The surface covered by the binder lay along two largely helical stretches of small ribosomal subunit protein bS20 from Desulfurellales, one rich in charged residues and the other mixing aromatic and polar ones. The binder was an antibody Fv, with residues numbered sequentially along each chain. All structures were modelled, and every effect on binding came from a computed score of the interface rather than from measurement.

Target sequence: MANHKSAIKRVRQNKKRYMRNKAYRTRLKNILKKSRMLIEAESDKETVEAQLKEAEKVIRKICSKGIIHKNKASRLISNLYQKAHRKFKQAQAS

Starting Fv: VH: QVQLQESGPGLVKPSQTLSLTCSFSGFSLSTSGYLVGWIRQPSGKGLEWLAHIYRSGSTNYNPSLKSRLTISKDTSKNQVSLKITSVTAADTAVYFCARAEPGYHSFDSWGQGTLVTVSS VL: DIQMTQSTSSLSASVGDRVTITCRASQSVMRRLNWYQQKPGKAVKLLIYWASDLQSGVPSRFSGSGSGTDYTLTISSLQQEDFATYFCQQSFGSSLTFGQGTKLEIK

This is the structural model for those sequences.
């Protein structure tokens, strides 16, 4: 009886953790997709900058929840800034 | 040819409001995508960013001074203005306006600066 | 706020020398770093943006490098007209901050 109740509690806690982590992974996927698409399409540099700041905030929060390692978080943020730099340089040249 | 020029009162008494105007030519805030900002330099010291304003009218302020600063624009006159309330001797500096590329916040054209002295 | 430190306030060099000026950020600024030159009686001049990109009209003897927290400005062969004060500036944070400046004096 006591072992059966403990097993039920563990299953419920594992499911709660799984759903939380899935939500953060989905949020990460969505912010990266939105940011990459906006950088590609948007010519207004102020708007691009605001999205980069929002993406950094979201990526840092997801990292603080243990979903991704800090090295991956830094790499993802750096890649977004590099993508924006390339876009701005291409617009300048044309 | 891009040019920016600051104008201000030269001398302001403590507790008064300092008003500065940046007049510029060779680009338009409404069509160019540049931002215009204010940077100051006390005598013999470094540069301190104060505020800037985008084409959209969005503003950013130095957080240590934000309660005393107001930046505004008049796009039809190619002017940007800065007000600093409740001035003290610490506000004595050369005040520059400059334009920047929003993607880098790189100030690629500066005015010559105008000296403002806060003195009784 | 992100603090920018230029540890050398003044340095002396001779015409023809290779000069390096350093700038350290209190946290990573993701290459969002610009360099400026200030001479008495002249408008402040942008030299480098994005840590290493040369501004139009700036001589190729100027270069920038660095990433993360550590950045450098290099003058490959110092000219007499390079006598000035040099500032770094970051734009990664919500506020823009400058280093304290490095005064380059020619012997």
């Amino acid at each position: 009886m006591a072992n059966h109740k403990s097993a039920i509690k563990r299953v419920r806690q594992n499911k709660k953790r799984y759903m939380r982590n899935k939500a953060y992974r989905t949020r990460l996927k969505n912010i990266l997709k939105k940011s990459r698409m906006l950088i590609e399409a948007e010519s207004d540099k102020e708007t691009v900058e605001a999205q980069l700041k929002e993406a950094e905030k979201v990526i840092r929060k997801i990292c603080s929840k243990g979903i991704i390692h800090k090295n991956k978080a830094s790499r993802l943020i750096s890649n977004l800034y590099q993508k924006a730099h390339r876009k701005f340089k291409q617009a300048q040249a044309s | 040819q891009v040019q920016l020029q600051e104008s201000g009162p030269g001398l302001v008494k403590p507790s008064q409001t300092l008003s500065l105007t940046c007049s510029f030519s060779g680009f338009s805030l409404s069509t160019s995508g540049y931002l215009v900002g204010w940077i100051r330099q006390p005598s013999g010291k470094g540069l301190e960013w104060l505020a800037h304003i985008y084409r959209s009218g969005s503003t950013n302020y130095n957080p240590s001074l934000k309660s005393r600063l107001t930046i505004s624009k008049d796009t039809s006159k190619n002017q940007v203005s800065l007000k600093i309330t409740s001035v003290t001797a610490a506000d004595t500096a050369v005040y520059f306006c400059a334009r920047a590329e929003p993607g880098y916040h790189s100030f690629d054209s500066w005015g010559q600066g105008t000296l403002v002295t806060v003195s009784s | 706020d992100i603090q920018m430190t230029q540890s050398t306030s003044s340095l002396s060099a001779s015409v023809g020398d290779r000069v390096t000026i350093t700038c350290r950020a209190s946290q990573s600024v993701m290459r969002r770093l610009n360099w400026y030159q200030q001479k008495p009686g002249k408008a402040v001049k942008l030299l480098i943006y994005w840590a290493s990109d040369l501004q139009s009209g700036v001589p190729s003897r100027f270069s920038g490098s660095g990433s993360g927290t550590d950045y450098t400005l290099t003058i490959s062969s110092l000219q007499q007209e390079d006598f000035a004060t040099y500032f770094c500036q970051q734009s990664f944070g919500s506020s823009l901050t400058f280093g304290q400046g490095t005064k380059l004096e020619i012997k």

In the starting model, heavy CDR-H2 met target D44 and E46, while CDR-H3 reached from target K45 across to H85 and F88. The light chain covered target Y81 and its surroundings. Each variant was compared with the parent sequence, meaning the best design up to that point.

Heavy S58R, in CDR-H2, was predicted to bind much better. The serine had only grazed target E46, whereas the arginine formed a salt bridge with it. A long, positive side chain evidently suited this acidic patch, and the change entered the parent sequence.

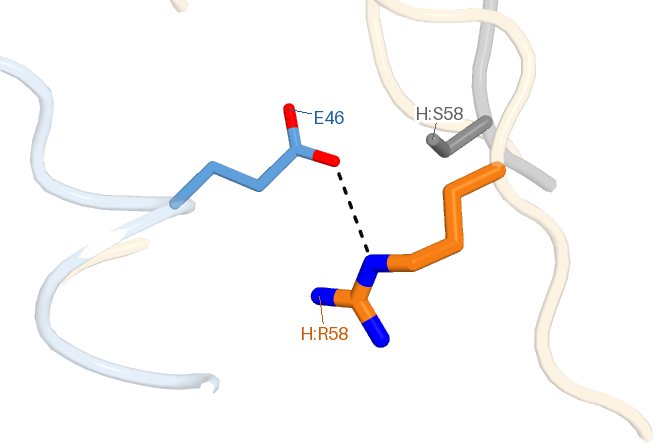
Heavy S58R is shown beside target E46, with the old side chain in gray, the new one in orange and the target in blue. In every panel, a dashed line is a polar contact in that particular model; the discussion ignores those that don't recur across predictions.

Heavy P102V, in CDR-H3, was inferior by the score and was dropped. Valine rested against target K45 as proline had, but light R32 now lay close to the like charge of target K53. That repulsion, or the loss of proline's restraint on the loop, may have been responsible.

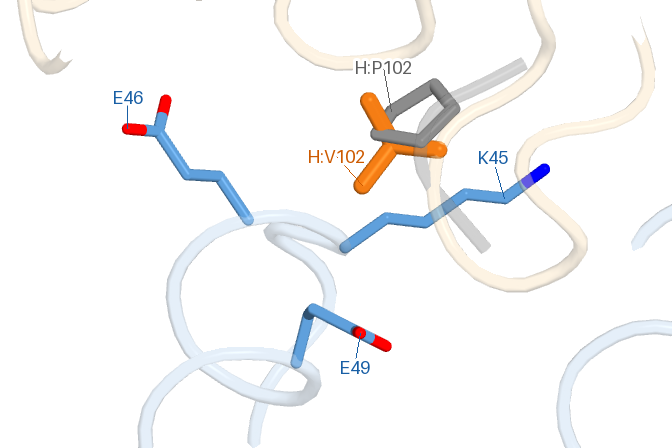
Heavy P102V is shown with target K45, E46 and E49.

With heavy G103F, predicted affinity rose. This CDR-H3 glycine had scarcely reached the target, but the phenyl ring lay against target E49, L52, Y81, A84, H85 and F88, probably filling a largely hydrophobic hollow between the helices. Nearby contacts shifted too: target E49 exchanged its salt bridge with light R32 for one with heavy R58 and gained a hydrogen bond from heavy Y54. Heavy S56 added a backbone hydrogen bond to target E46, while heavy Y104 lost contact with target F88. The change was carried forward.

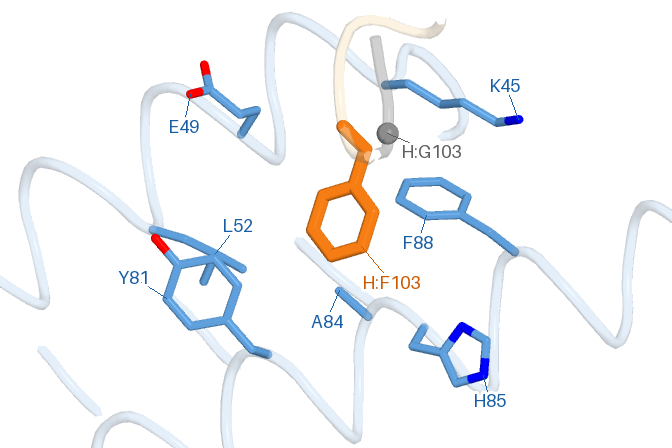
Heavy G103F is shown among target K45, E49, L52, Y81, A84, H85 and F88.

Heavy Y104F, at the next position, was predicted to weaken binding greatly and was rejected. The ring still touched target H85, but removing the hydroxyl removed its hydrogen bond to that histidine, and heavy F103 lost contact with the same residue. Light D53 gained a hydrogen bond to target H85, apparently a poor substitute for that of the tyrosine.

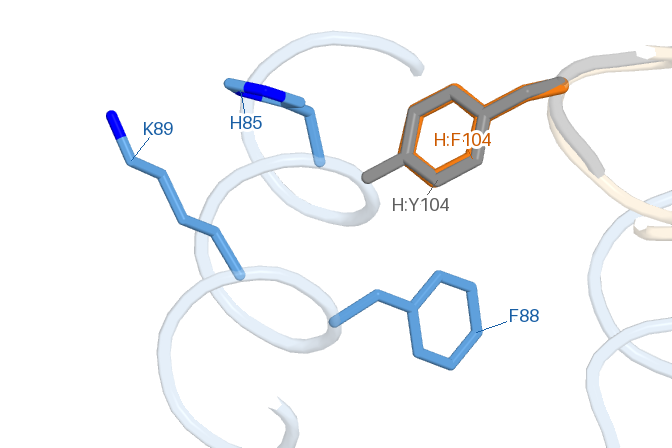
Heavy Y104F is shown with target H85, F88 and K89.

Heavy F103W was predicted to bind worse, so phenylalanine stayed. The indole reached target K45 and V48 but gave up H85, and target E46 lost both its backbone hydrogen bond with heavy S56 and its contact with heavy P102. The larger ring seemed to fit only at a cost to its neighbours.

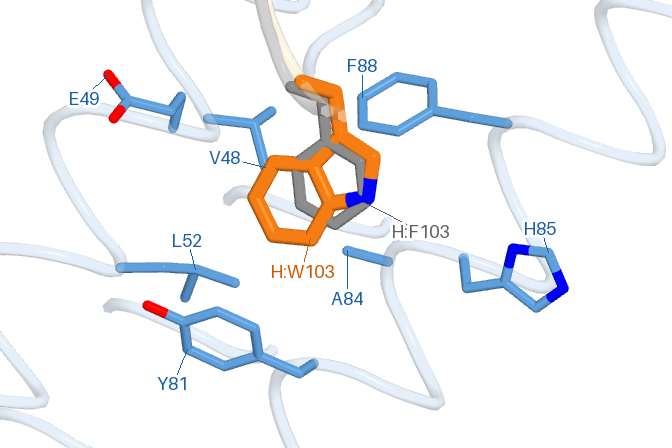
Heavy F103W is shown among target V48, E49, L52, Y81, A84, H85 and F88.

Predicted affinity fell with light R32W, in CDR-L1, and the change was discarded. Both side chains leaned on target Y81, so the aromatic ring found no new partner. The contacts did not explain the decline.

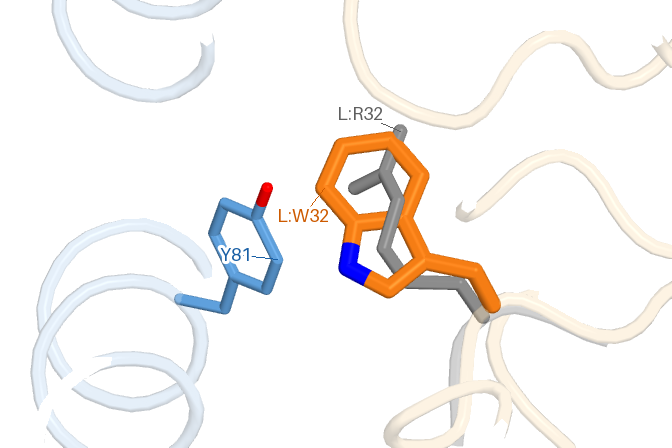
Light R32W is shown beside target Y81.

Light W50H, in CDR-L2, was far inferior by the score and was not kept. Tryptophan had spread across target Y81, Q82 and H85 while hydrogen bonding to H85. The variant could not be placed reliably on the target, leaving its contacts unknown, but the smaller imidazole plausibly could not replace that broad surface.

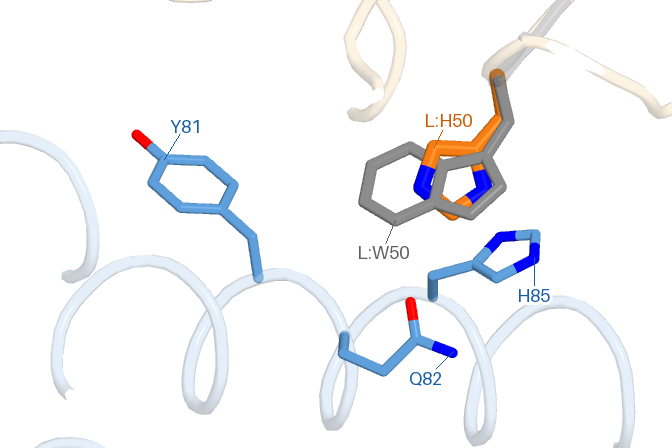
Light W50H is laid onto the pose of the parent sequence, with target Y81, Q82 and H85.

Heavy R55V, in CDR-H2, left predicted affinity about level, and the parent sequence was retained. A salt bridge with target D44 gave way to a glancing contact with target E46. The bridge therefore seemed to contribute little, as is common for ion pairs that compete with water.

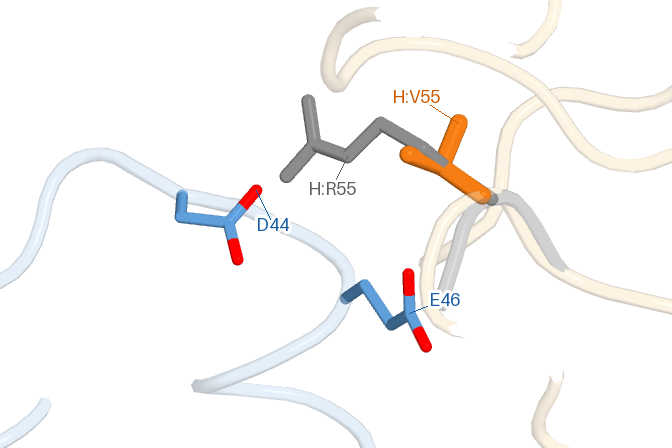
Heavy R55V is shown with target D44 and E46.

Heavy P102Y was predicted to bind much worse and was set aside. Tyrosine kept proline's contacts with target K45 and E46, yet heavy S56 lost its backbone hydrogen bond to target E46, and heavy R58 parted from target A50. Together with the valine result, this suggested that proline's compact, rigid ring helped to seat the surrounding loops.

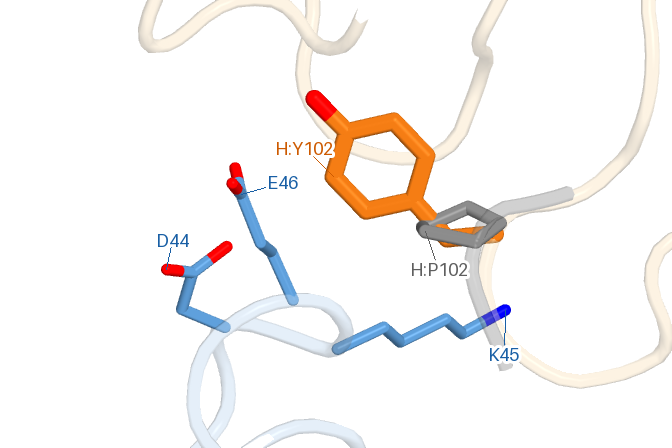
Heavy P102Y is shown with target D44, K45 and E46.

Heavy F103M was predicted to weaken binding and was not adopted. Methionine still met target L52, A84 and F88 and added K45, but no longer lay against E49, Y81 or H85. With tryptophan also inferior, the hollow appeared to favor the size and flat shape of a phenyl ring over hydrophobicity alone.

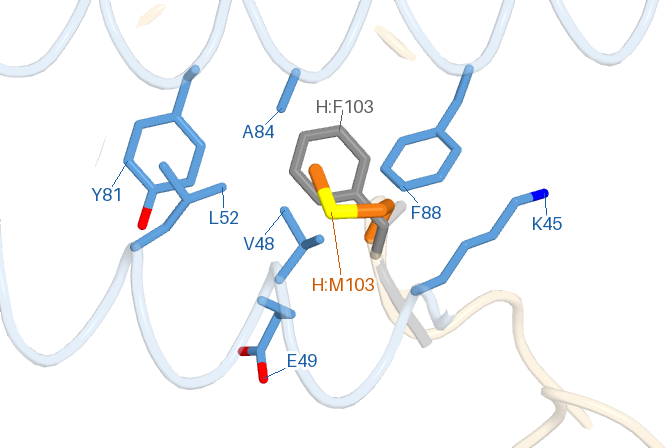
Heavy F103M is shown among target K45, V48, E49, L52, Y81, A84 and F88.

Light G93E, in CDR-L3, was roughly equivalent by the score, and glycine remained. A backbone hydrogen bond to target K53 dwindled to a marginal contact, with no salt bridge despite the opposite charges. Light F92 also drew away from target E56, I77 and Y81. Why these losses cost so little was unclear.

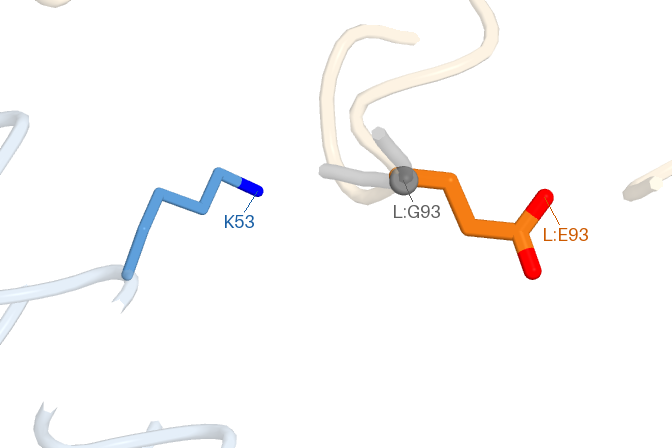
Light G93E is shown beside target K53.

Light F92Y was predicted to bind about as well as the parent sequence, which it did not replace. Tyrosine preserved the backbone hydrogen bond to target K53 and the contacts with E56, I77 and Y81, and added hydrogen bonds to target E56 and R60. These may only have repaid the cost of stripping water from the polar groups.

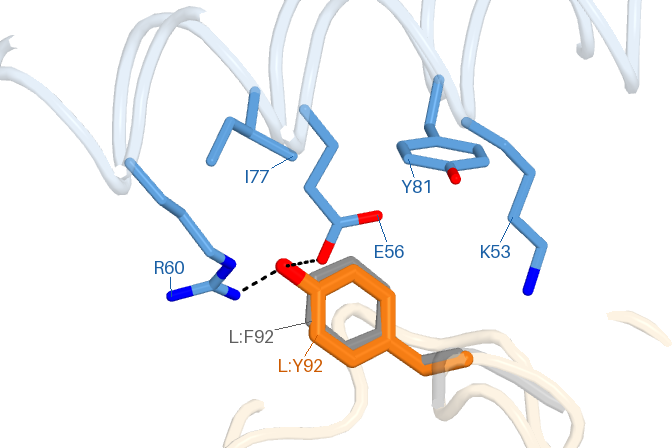
Light F92Y is shown with target K53, E56, R60, I77 and Y81.

Light S94G, also in CDR-L3, made no appreciable difference to predicted binding and was not retained. Neither residue engaged the target consistently, so the serine probably had little to lose.

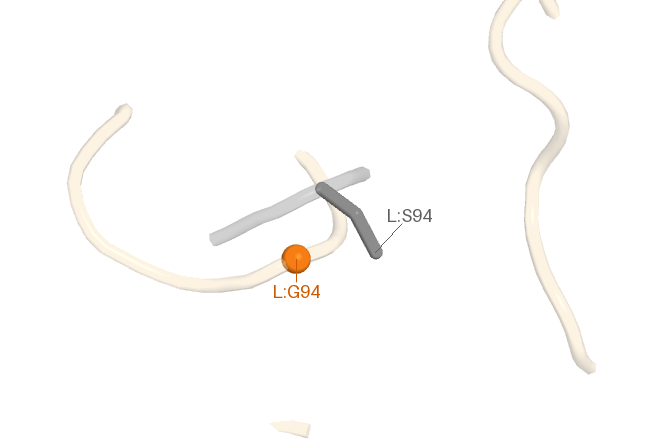
Light S94G is shown with no target residue near enough to be drawn.

With light Y49E, a framework change, predicted affinity held steady, and tyrosine was kept. Its hydrogen bond to target K89 became a salt bridge in the variant, and heavy Y104 came against the same lysine. Since light D53 already paired with target K89, another carboxylate may have had little to add.

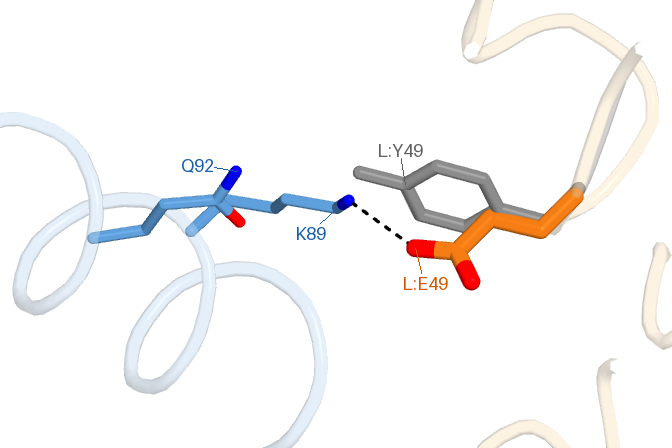
Light Y49E is shown with target K89 and Q92.

Heavy S56K, in CDR-H2, was comparable by the score and was not carried forward. Lysine kept the backbone hydrogen bond to target E46, traded serine's other hydrogen bond there for a packing contact, and added a salt bridge with target D44 and a hydrogen bond to T47. The lost bond and the cost of ordering a flexible side chain may have offset these gains.

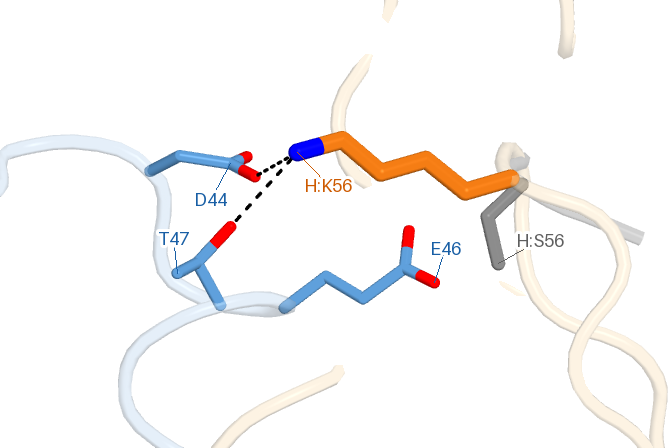
Heavy S56K is shown with target D44, E46 and T47.

The best design overall combined heavy S58R and heavy G103F. It was predicted to bind far better than the starting Fv, and its interface was modelled with confidence.

Final Fv: VH: QVQLQESGPGLVKPSQTLSLTCSFSGFSLSTSGYLVGWIRQPSGKGLEWLAHIYRSGRTNYNPSLKSRLTISKDTSKNQVSLKITSVTAADTAVYFCARAEPFYHSFDSWGQGTLVTVSS VL: DIQMTQSTSSLSASVGDRVTITCRASQSVMRRLNWYQQKPGKAVKLLIYWASDLQSGVPSRFSGSGSGTDYTLTISSLQQEDFATYFCQQSFGSSLTFGQGTKLEIK

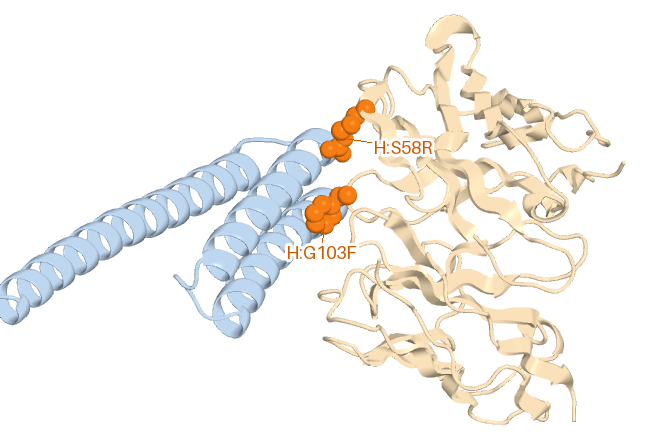
The final complex is shown with the target in pale blue, the binder in pale orange and the side chains that differ from the start as orange spheres.

The predictions favored a binder with arginine at heavy 58, facing the acidic patch of target E46 and E49, and phenylalanine at heavy 103, in the hollow lined by target L52, Y81, A84 and F88. Around target H85 they favored aromatic residues that could also hydrogen bond, namely heavy Y104 and the broad ring of light W50. Heavy P102 and light R32 were preferred to the replacements tried. The changes to avoid were removing the hydroxyl of heavy Y104, shrinking light W50 to histidine, replacing heavy P102, and putting a larger or more flexible side chain at heavy 103. Heavy 55 and 56 and light 49 and 92 to 94 tolerated the changes tested, but extra polar contacts there brought no predicted advantage.